The surface this nanobody covers is a patch of strands and loops on a DUF1801 domain-containing protein from Ideonella, where aromatic side chains lie among charged and polar ones. The complexes described here are models, and every binding outcome is a prediction drawn from them, not a measurement.

Target sequence: MDEGAAAVQAWIEDWPDAAVRQRLRDIRALLQRCVPDGQERLSYRMPTMFRGGVVLHYAAFQQHIGLYPPVRDAALRARLAPWAGPKGNLQLRHDQPLPMDLIEAVVRARLAEQRR

Starting nanobody: QVQLVESGGGPVEAGGSLRLSCAASGRTADNFAMAWFRQAPGKEREFLSVLTWTDGSTSIADSVKGRFTMSRDPAKITVYLQMNGLKPEDTAVYYCAALLEELVEYVNSYYFLYDWGQGTQVTVSS

Predicted starting complex, target first:
Amino acid sequence: MDEGAAAVQAWIEDWPDAAVRQRLRDIRALLQRCVPDGQERLSYRMPTMFRGGVVLHYAAFQQHIGLYPPVRDAALRARLAPWAGPKGNLQLRHDQPLPMDLIEAVVRARLAEQRR
Amino acid sequence: QVQLVESGGGPVEAGGSLRLSCAASGRTADNFAMAWFRQAPGKEREFLSVLTWTDGSTSIADSVKGRFTMSRDPAKITVYLQMNGLKPEDTAVYYCAALLEELVEYVNSYYFLYDWGQGTQVTVSS
Repeated sequence: MDEGAAAVQAWIEDWPDAAVRQRLRDIRALLQRCVPDGQERLSYRMPTMFRGGVVLHYAAFQQHIGLYPPVRDAALRARLAPWAGPKGNLQLRHDQPLPMDLIEAVVRARLAEQRR
Repeated sequence: QVQLVESGGGPVEAGGSLRLSCAASGRTADNFAMAWFRQAPGKEREFLSVLTWTDGSTSIADSVKGRFTMSRDPAKITVYLQMNGLKPEDTAVYYCAALLEELVEYVNSYYFLYDWGQGTQVTVSS
């Protein structure tokens, strides 16, 4: 396990709430599946997947998990509106199911944005 | 990692002014913010101001509103804190921080998600 991946794993496993840790693991696994040639490290002190540039930062907060940066695709942004914060970042509340199909769409959109 | 270097601190007489600078280098996010904090001896770190880089907008803590102003040099990744009417209670180490722009609403809560500078000492004599 390289140093960046170890740091991401440690960050996630150090989170105090077990249910939130599992949500973080699920998001990490999704990113690893979508970006098998990607690199993980902490960036801005939070778990981050890279493939050249940032694919996605993710972190837990008291009441939600945040995903950054926002996607640019207008149709996808409209679908994400129920989970969107003021700047289009995603706020995935702990008291609601994770919309894993939409999170995957976000990851795919971010990858497409990098290829351009 | 963003690397932050503060400068401009030092001794100043009460009623005087200082301008602090913080230069950022390294890999920045496209959407980031920079903030000023201070920590007086024996006290917890106190939020002072945050600037959102994409539009230059600022927010200033009530405790220093009217005396402190945050600004930026758009030609380089540098922010400033102009401090006027300094008082002995402003004596502190002043810290610069960098954070994702989307975290500005949490700027006073989640310090562990920020990159920090080393700090610059401001000492206000009476």

Residues are numbered sequentially along each chain, not by an antibody scheme. Each round makes substitutions in the parent, the best design so far, and is judged against it.

## Round 1: Positions 29, 106 and 114

Together, A29→S in CDR1 and Y106→I and Y114→K in CDR3 are predicted to strengthen binding. Y114 only grazes target R45, whereas K114 makes a backbone hydrogen bond to it and a salt bridge with target D14. I106 settles against target F61, which the tyrosine merely brushed, while S29 largely withdraws from target Y44. The new charge pair plausibly helps, but the pose also shifts, so credit cannot be divided. All three substitutions carry forward.

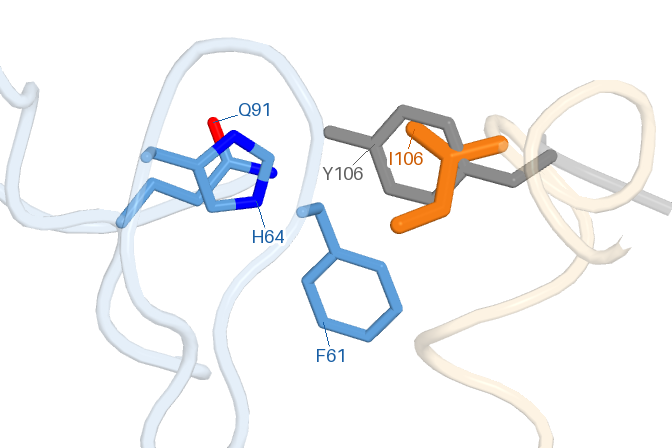
Y106→I, with the old side chain in gray, the new in orange, and target F61, H64 and Q91 in blue. Throughout, dashed lines are the polar contacts of just the one model drawn; the text goes by what most predictions agree on, which may be fewer bonds.

## Round 2: Positions 99 and 113

The CDR3 pair L99→I and L113→V scores far below the parent. There, L99 skims target Y44 and L113 rests against target R45; the variant cannot be placed reliably. Both replacements branch close to the backbone, which may constrain the loop's shape.

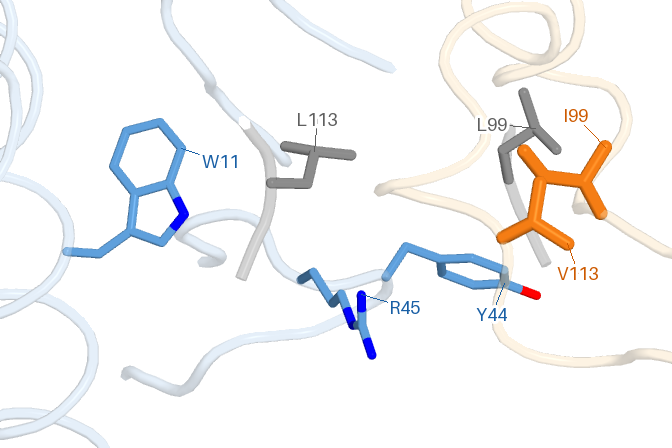
L99→I and L113→V with target W11, Y44 and R45.

## Round 3: Positions 100 and 114

Combining L100→I with K114→V in CDR3 is predicted to weaken binding. The parent's L100 nestles among target Y44, M46, H57 and Y68, and valine cannot reproduce the salt bridge from K114 to target D14. Either change could matter, and the variant's pose is too uncertain to say which.

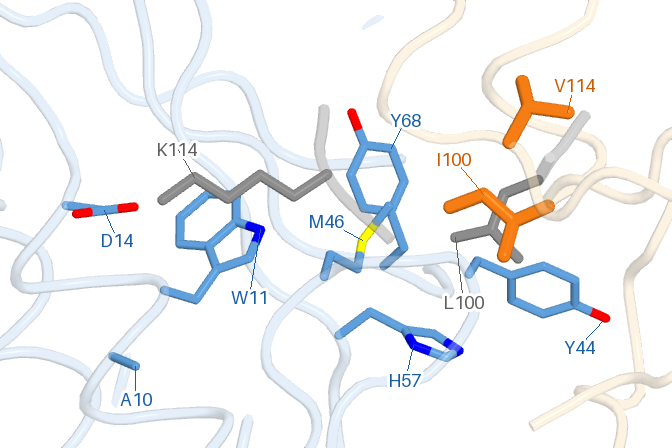
L100→I and K114→V with target residues including D14, Y44, M46, H57 and Y68.

## Round 4: Positions 105 and 112

With E105→Y and F112→Y in CDR3, the design falls far below the parent. E105 originally leans on target P86, and F112 lightly touches target Q62. The added ring at 105 or hydroxyl at 112 may be hard to accommodate, but no dependable pose emerges to test this.

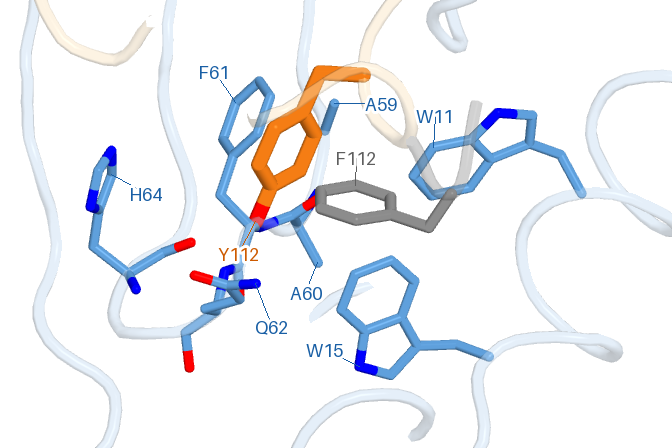
F112→Y, overlaid on the parent's pose, with target residues including W15, F61 and Q62.

## Round 5: Positions 103 and 111

Stronger binding is predicted for L103→I with Y111→K, both in CDR3. I103 keeps the leucine's contacts with target M46 and Y68 but gives up F61, which binder L113 now reaches. Binder E102 also meets target P70. Neither residue at 111 holds a lasting contact, so the gain may reflect a resettling of the loop. This variant becomes the parent.

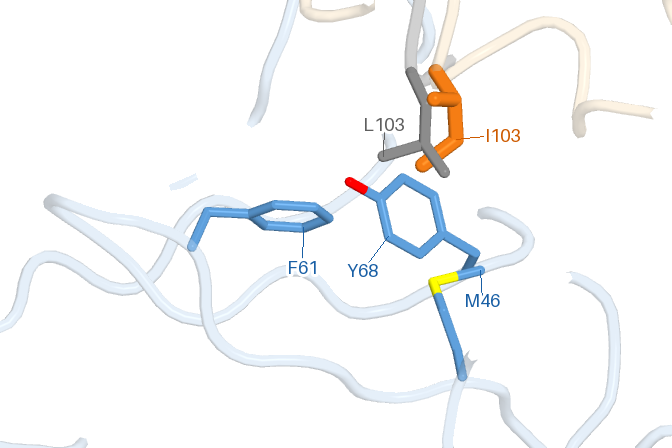
L103→I with target M46, F61 and Y68.

## Round 6: Positions 29 and 52

The reversion S29→A in CDR1, made with T52→Y in CDR2, scores below the parent. A29 keeps the backbone hydrogen bond that S29 now makes to target Y44 and adds packing there, while position 52 stays out of steady contact. CDR3 gains a contact with target F61 but loses those from binder I103 to M46, E102 to P70 and E105 to P86. These mixed changes give no clear explanation.

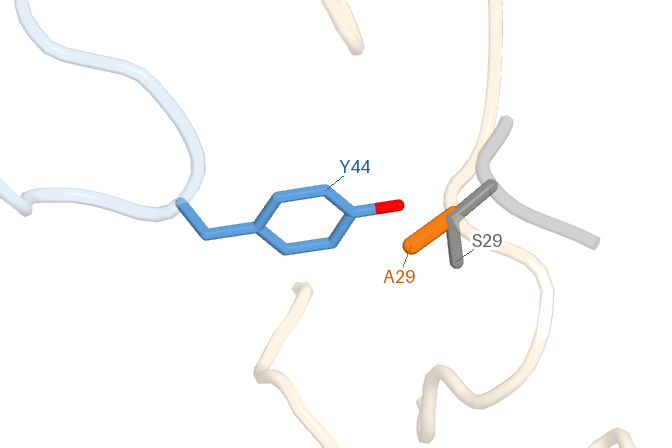
S29→A with target Y44.

## Round 7: Positions 107 and 109

V107→I and S109→W in CDR3 lift the design above the parent. I107 just reaches target Q62, which valine did not, and W109 loses the serine's contact with target F61. Elsewhere, binder C96 gains a backbone hydrogen bond to target R45, A97 lies against that arginine, and I103 regains F61, although some other contacts lapse. The benefit therefore seems indirect. Both substitutions are kept.

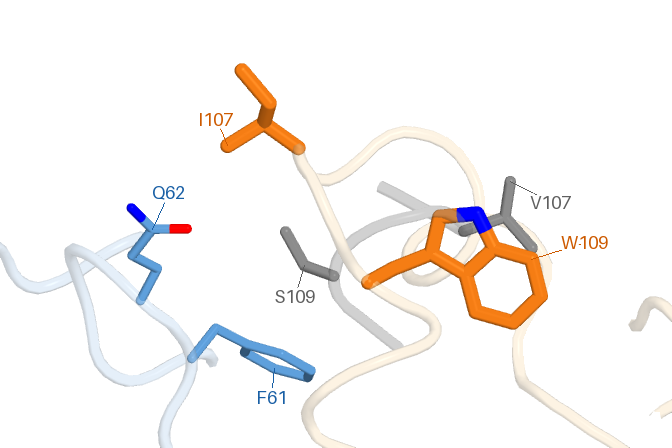
S109→W and V107→I with target F61 and Q62.

## Round 8: Positions 100 and 108

Pairing L100→I with N108→H in CDR3 is predicted to weaken binding greatly. I100 touches the same target residues as leucine, but H108 loses the asparagine's hydrogen bond to target Q62. That bond is the visible loss. However, isoleucine also fared poorly in round 3, and the same neighbors need not mean the same fit.

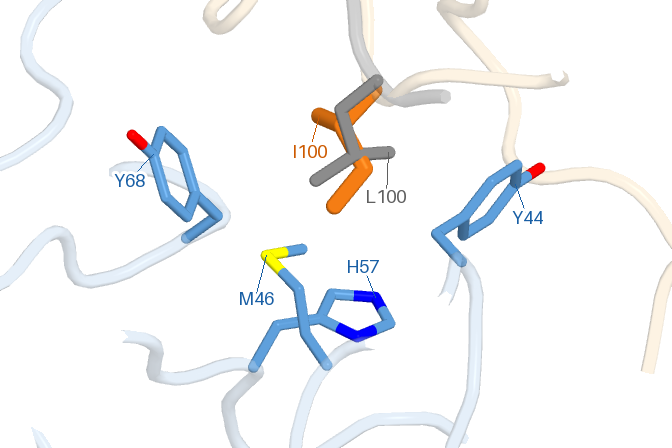
L100→I with target Y44, M46, H57 and Y68.

## Round 9: Positions 102 and 115

A variant carrying E102→Q and D115→Y in CDR3 scores far below the parent. Like the glutamate, Q102 lies against target Y68, K87 and N89. Y115 keeps the aspartate's contact with target L42 and its backbone hydrogen bond to R45, but loses packing against that arginine. Binder Q1 also loses its hydrogen bond to target R41. These modest changes do not readily account for so large a drop.

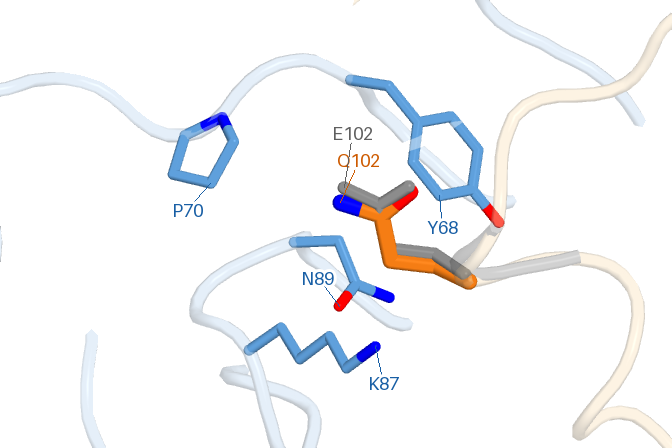
E102→Q with target Y68, P70, K87 and N89.

## Round 10: Positions 100 and 103

Predicted binding weakens sharply with L100→N and I103→T in CDR3, and the variant's placement is uncertain. In the parent, both side chains touch target Y68, with I103 also against F61 and L100 against Y44, M46 and H57. Polar replacements probably suit this largely nonpolar surface poorly, since burying them costs hydrogen bonds to water.

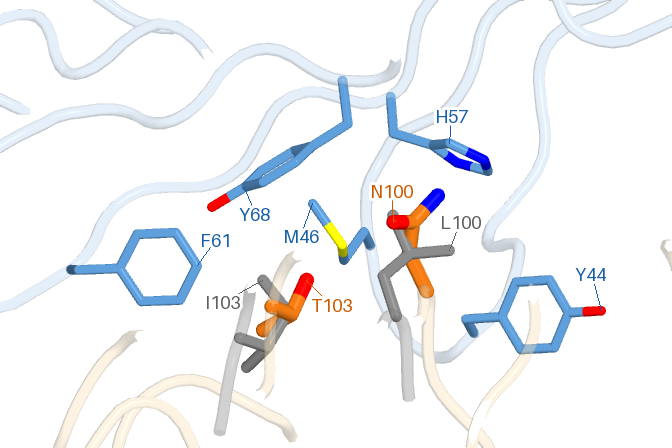
L100→N and I103→T with target Y44, M46, H57, F61 and Y68.

## Round 11: Positions 27 and 98

R27→T in CDR1 and A98→N in CDR3 leave predicted binding about unchanged. Position 27 still grazes target Y44, and position 98 still rests against it. Binder F32 gains contact with that tyrosine as C96 loses its bond to target R45. Both sites appear to tolerate these polar side chains, but the parent is retained.

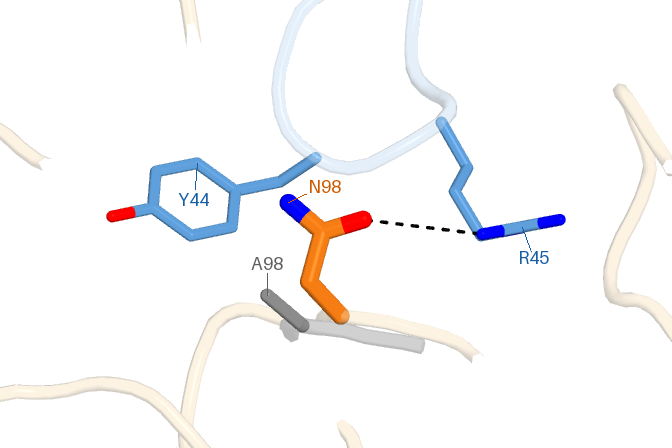
A98→N with target Y44 and R45.

## Round 12: Positions 101 and 112

The CDR3 substitutions E101→R and F112→M score below the parent. E101 forms a salt bridge with target K87, whereas R101 puts a positive charge beside that lysine. F112 by now lies against target W15, F61 and Q62, and methionine keeps only the first two. Charge repulsion is a likely cost, though losing the ring may contribute.

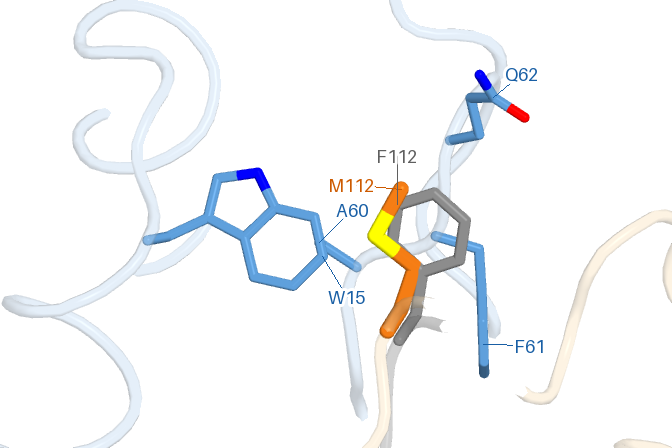
F112→M with target W15, A60, F61 and Q62.

## Round 13: Positions 32 and 100

Much weaker binding is predicted for F32→M in CDR1 with L100→W in CDR3. F32 has only a glancing contact with target Y44, while L100 occupies the site that Y44 shares with M46, H57 and Y68. Tryptophan may be too large there, although without a trustworthy pose this remains an inference.

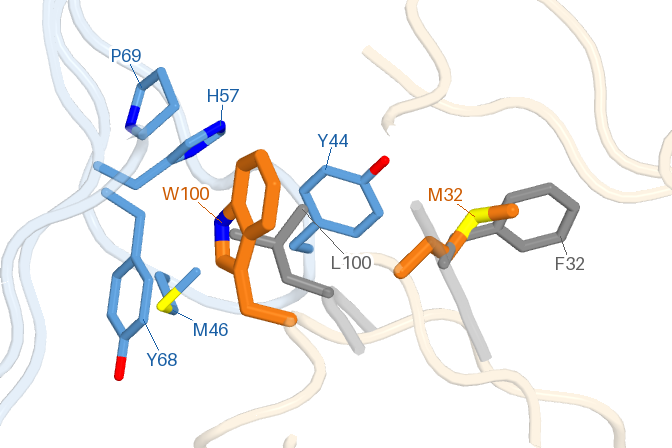
L100→W and F32→M with target Y44, M46, H57, Y68 and P69.

## Round 14: Positions 107 and 115

With I107→Q and D115→W in CDR3, the design scores level with the parent, which stays in place. Q107 loses the isoleucine's faint contact with target Q62. W115 keeps target L42 and the backbone bond to R45, trading packing on the arginine for target A10. Position 115 can apparently lose its charge and accept a ring, so neither feature alone explains round 9.

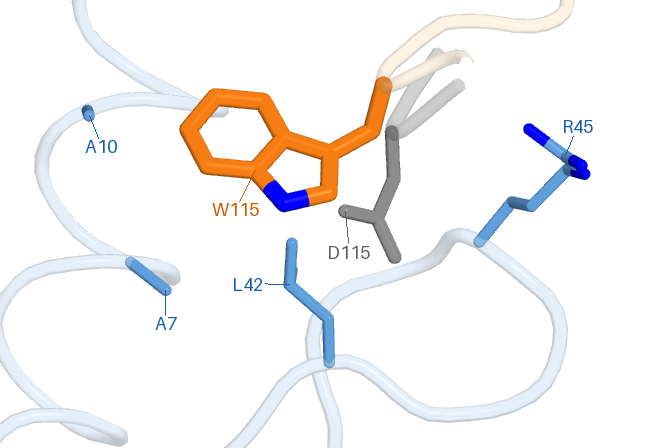
D115→W with target A7, A10, L42 and R45.

## Round 15: Positions 102 and 105

E102→A and E105→D in CDR3 are predicted to strengthen binding. A102 keeps target Y68 but releases K87 and N89, and the shorter D105 only brushes K87, with which E105 had formed a salt bridge. Binder F32 gains contact with target Y44. Shorter side chains may ease crowding, though the contacts do not establish this. Clearly the charge at 102 is dispensable in this combination. Both substitutions enter the parent.

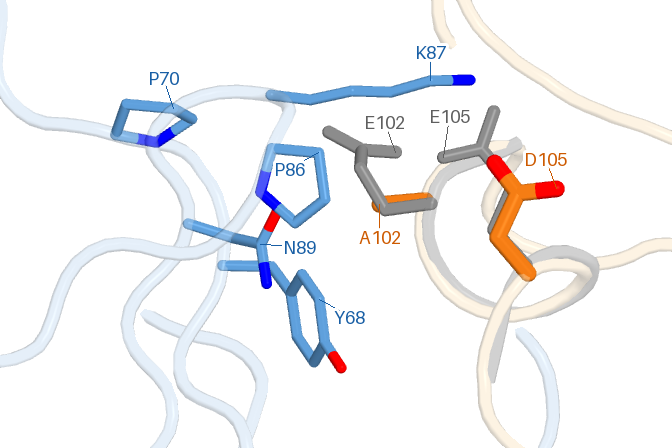
E102→A and E105→D with target Y68, P70, P86, K87 and N89.

## Round 16: Positions 105 and 112

Together, D105→Q and F112→L in CDR3 score far below the parent. Q105 remains marginal, skimming target P86 and K87, and L112 retains the ring's neighbors, target W15, F61 and Q62. Binder I103 gains target M46, but K114 loses a hydrogen bond to the backbone of target W11. Leucine may fit the aromatic surface less well, or the acid at 105 may matter; the pair does not separate these possibilities.

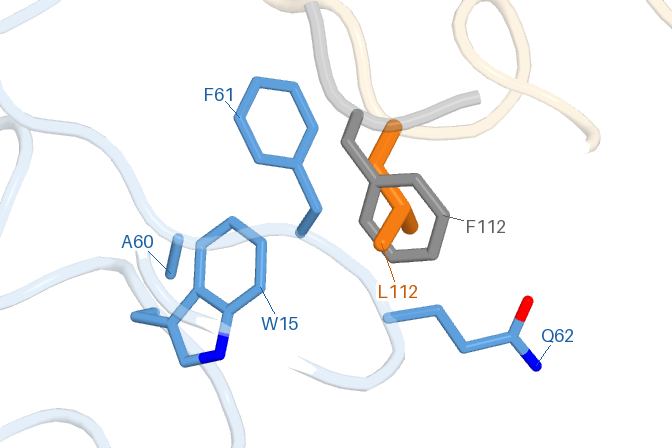
F112→L with target W15, A60, F61 and Q62.

## What the predictions favor

The best design comes from round 15. It scores far above the starting nanobody, and its interface is modeled with confidence.

Final nanobody: QVQLVESGGGPVEAGGSLRLSCAASGRTSDNFAMAWFRQAPGKEREFLSVLTWTDGSTSIADSVKGRFTMSRDPAKITVYLQMNGLKPEDTAVYYCAALLEAIVDIINWYKFLKDWGQGTQVTVSS

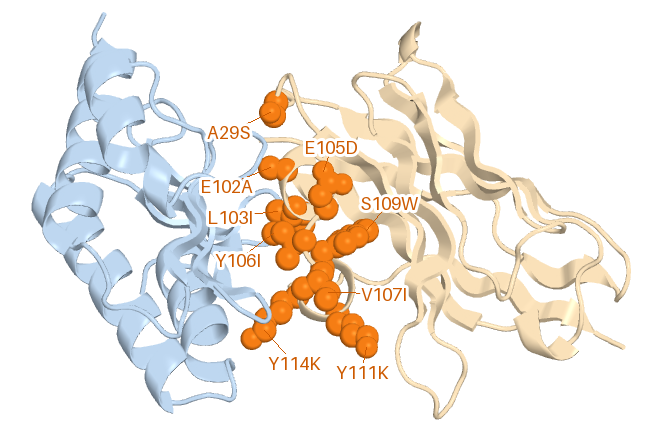
The final complex, with the target pale blue, the binder pale orange, and side chains that differ from the start as orange spheres.

The predictions favor a hydrophobic CDR3 face: leucine at 100 among target Y44, M46, H57 and Y68, isoleucines at 103 and 106 against F61, and phenylalanine at 112 against W15, F61 and Q62. Around it, charges are complementary, with binder K114 meeting target D14 and binder E101 meeting target K87. Binder N108 hydrogen-bonds to target Q62, while backbone bonds tie binder 29 to target Y44 and binder 96, 114 and 115 to target R45. Alanine at 102 with aspartate at 105 is preferred to two glutamates, and positions 27, 98, 107 and 115 allow some variation.

Because substitutions were always combined, the cautions are provisional. Every variant replacing L100 or F112 scores below its parent. The predictions also argue against polar side chains on the hydrophobic face, a positive charge facing target K87, and giving up the lysine at 114 or the asparagine at 108.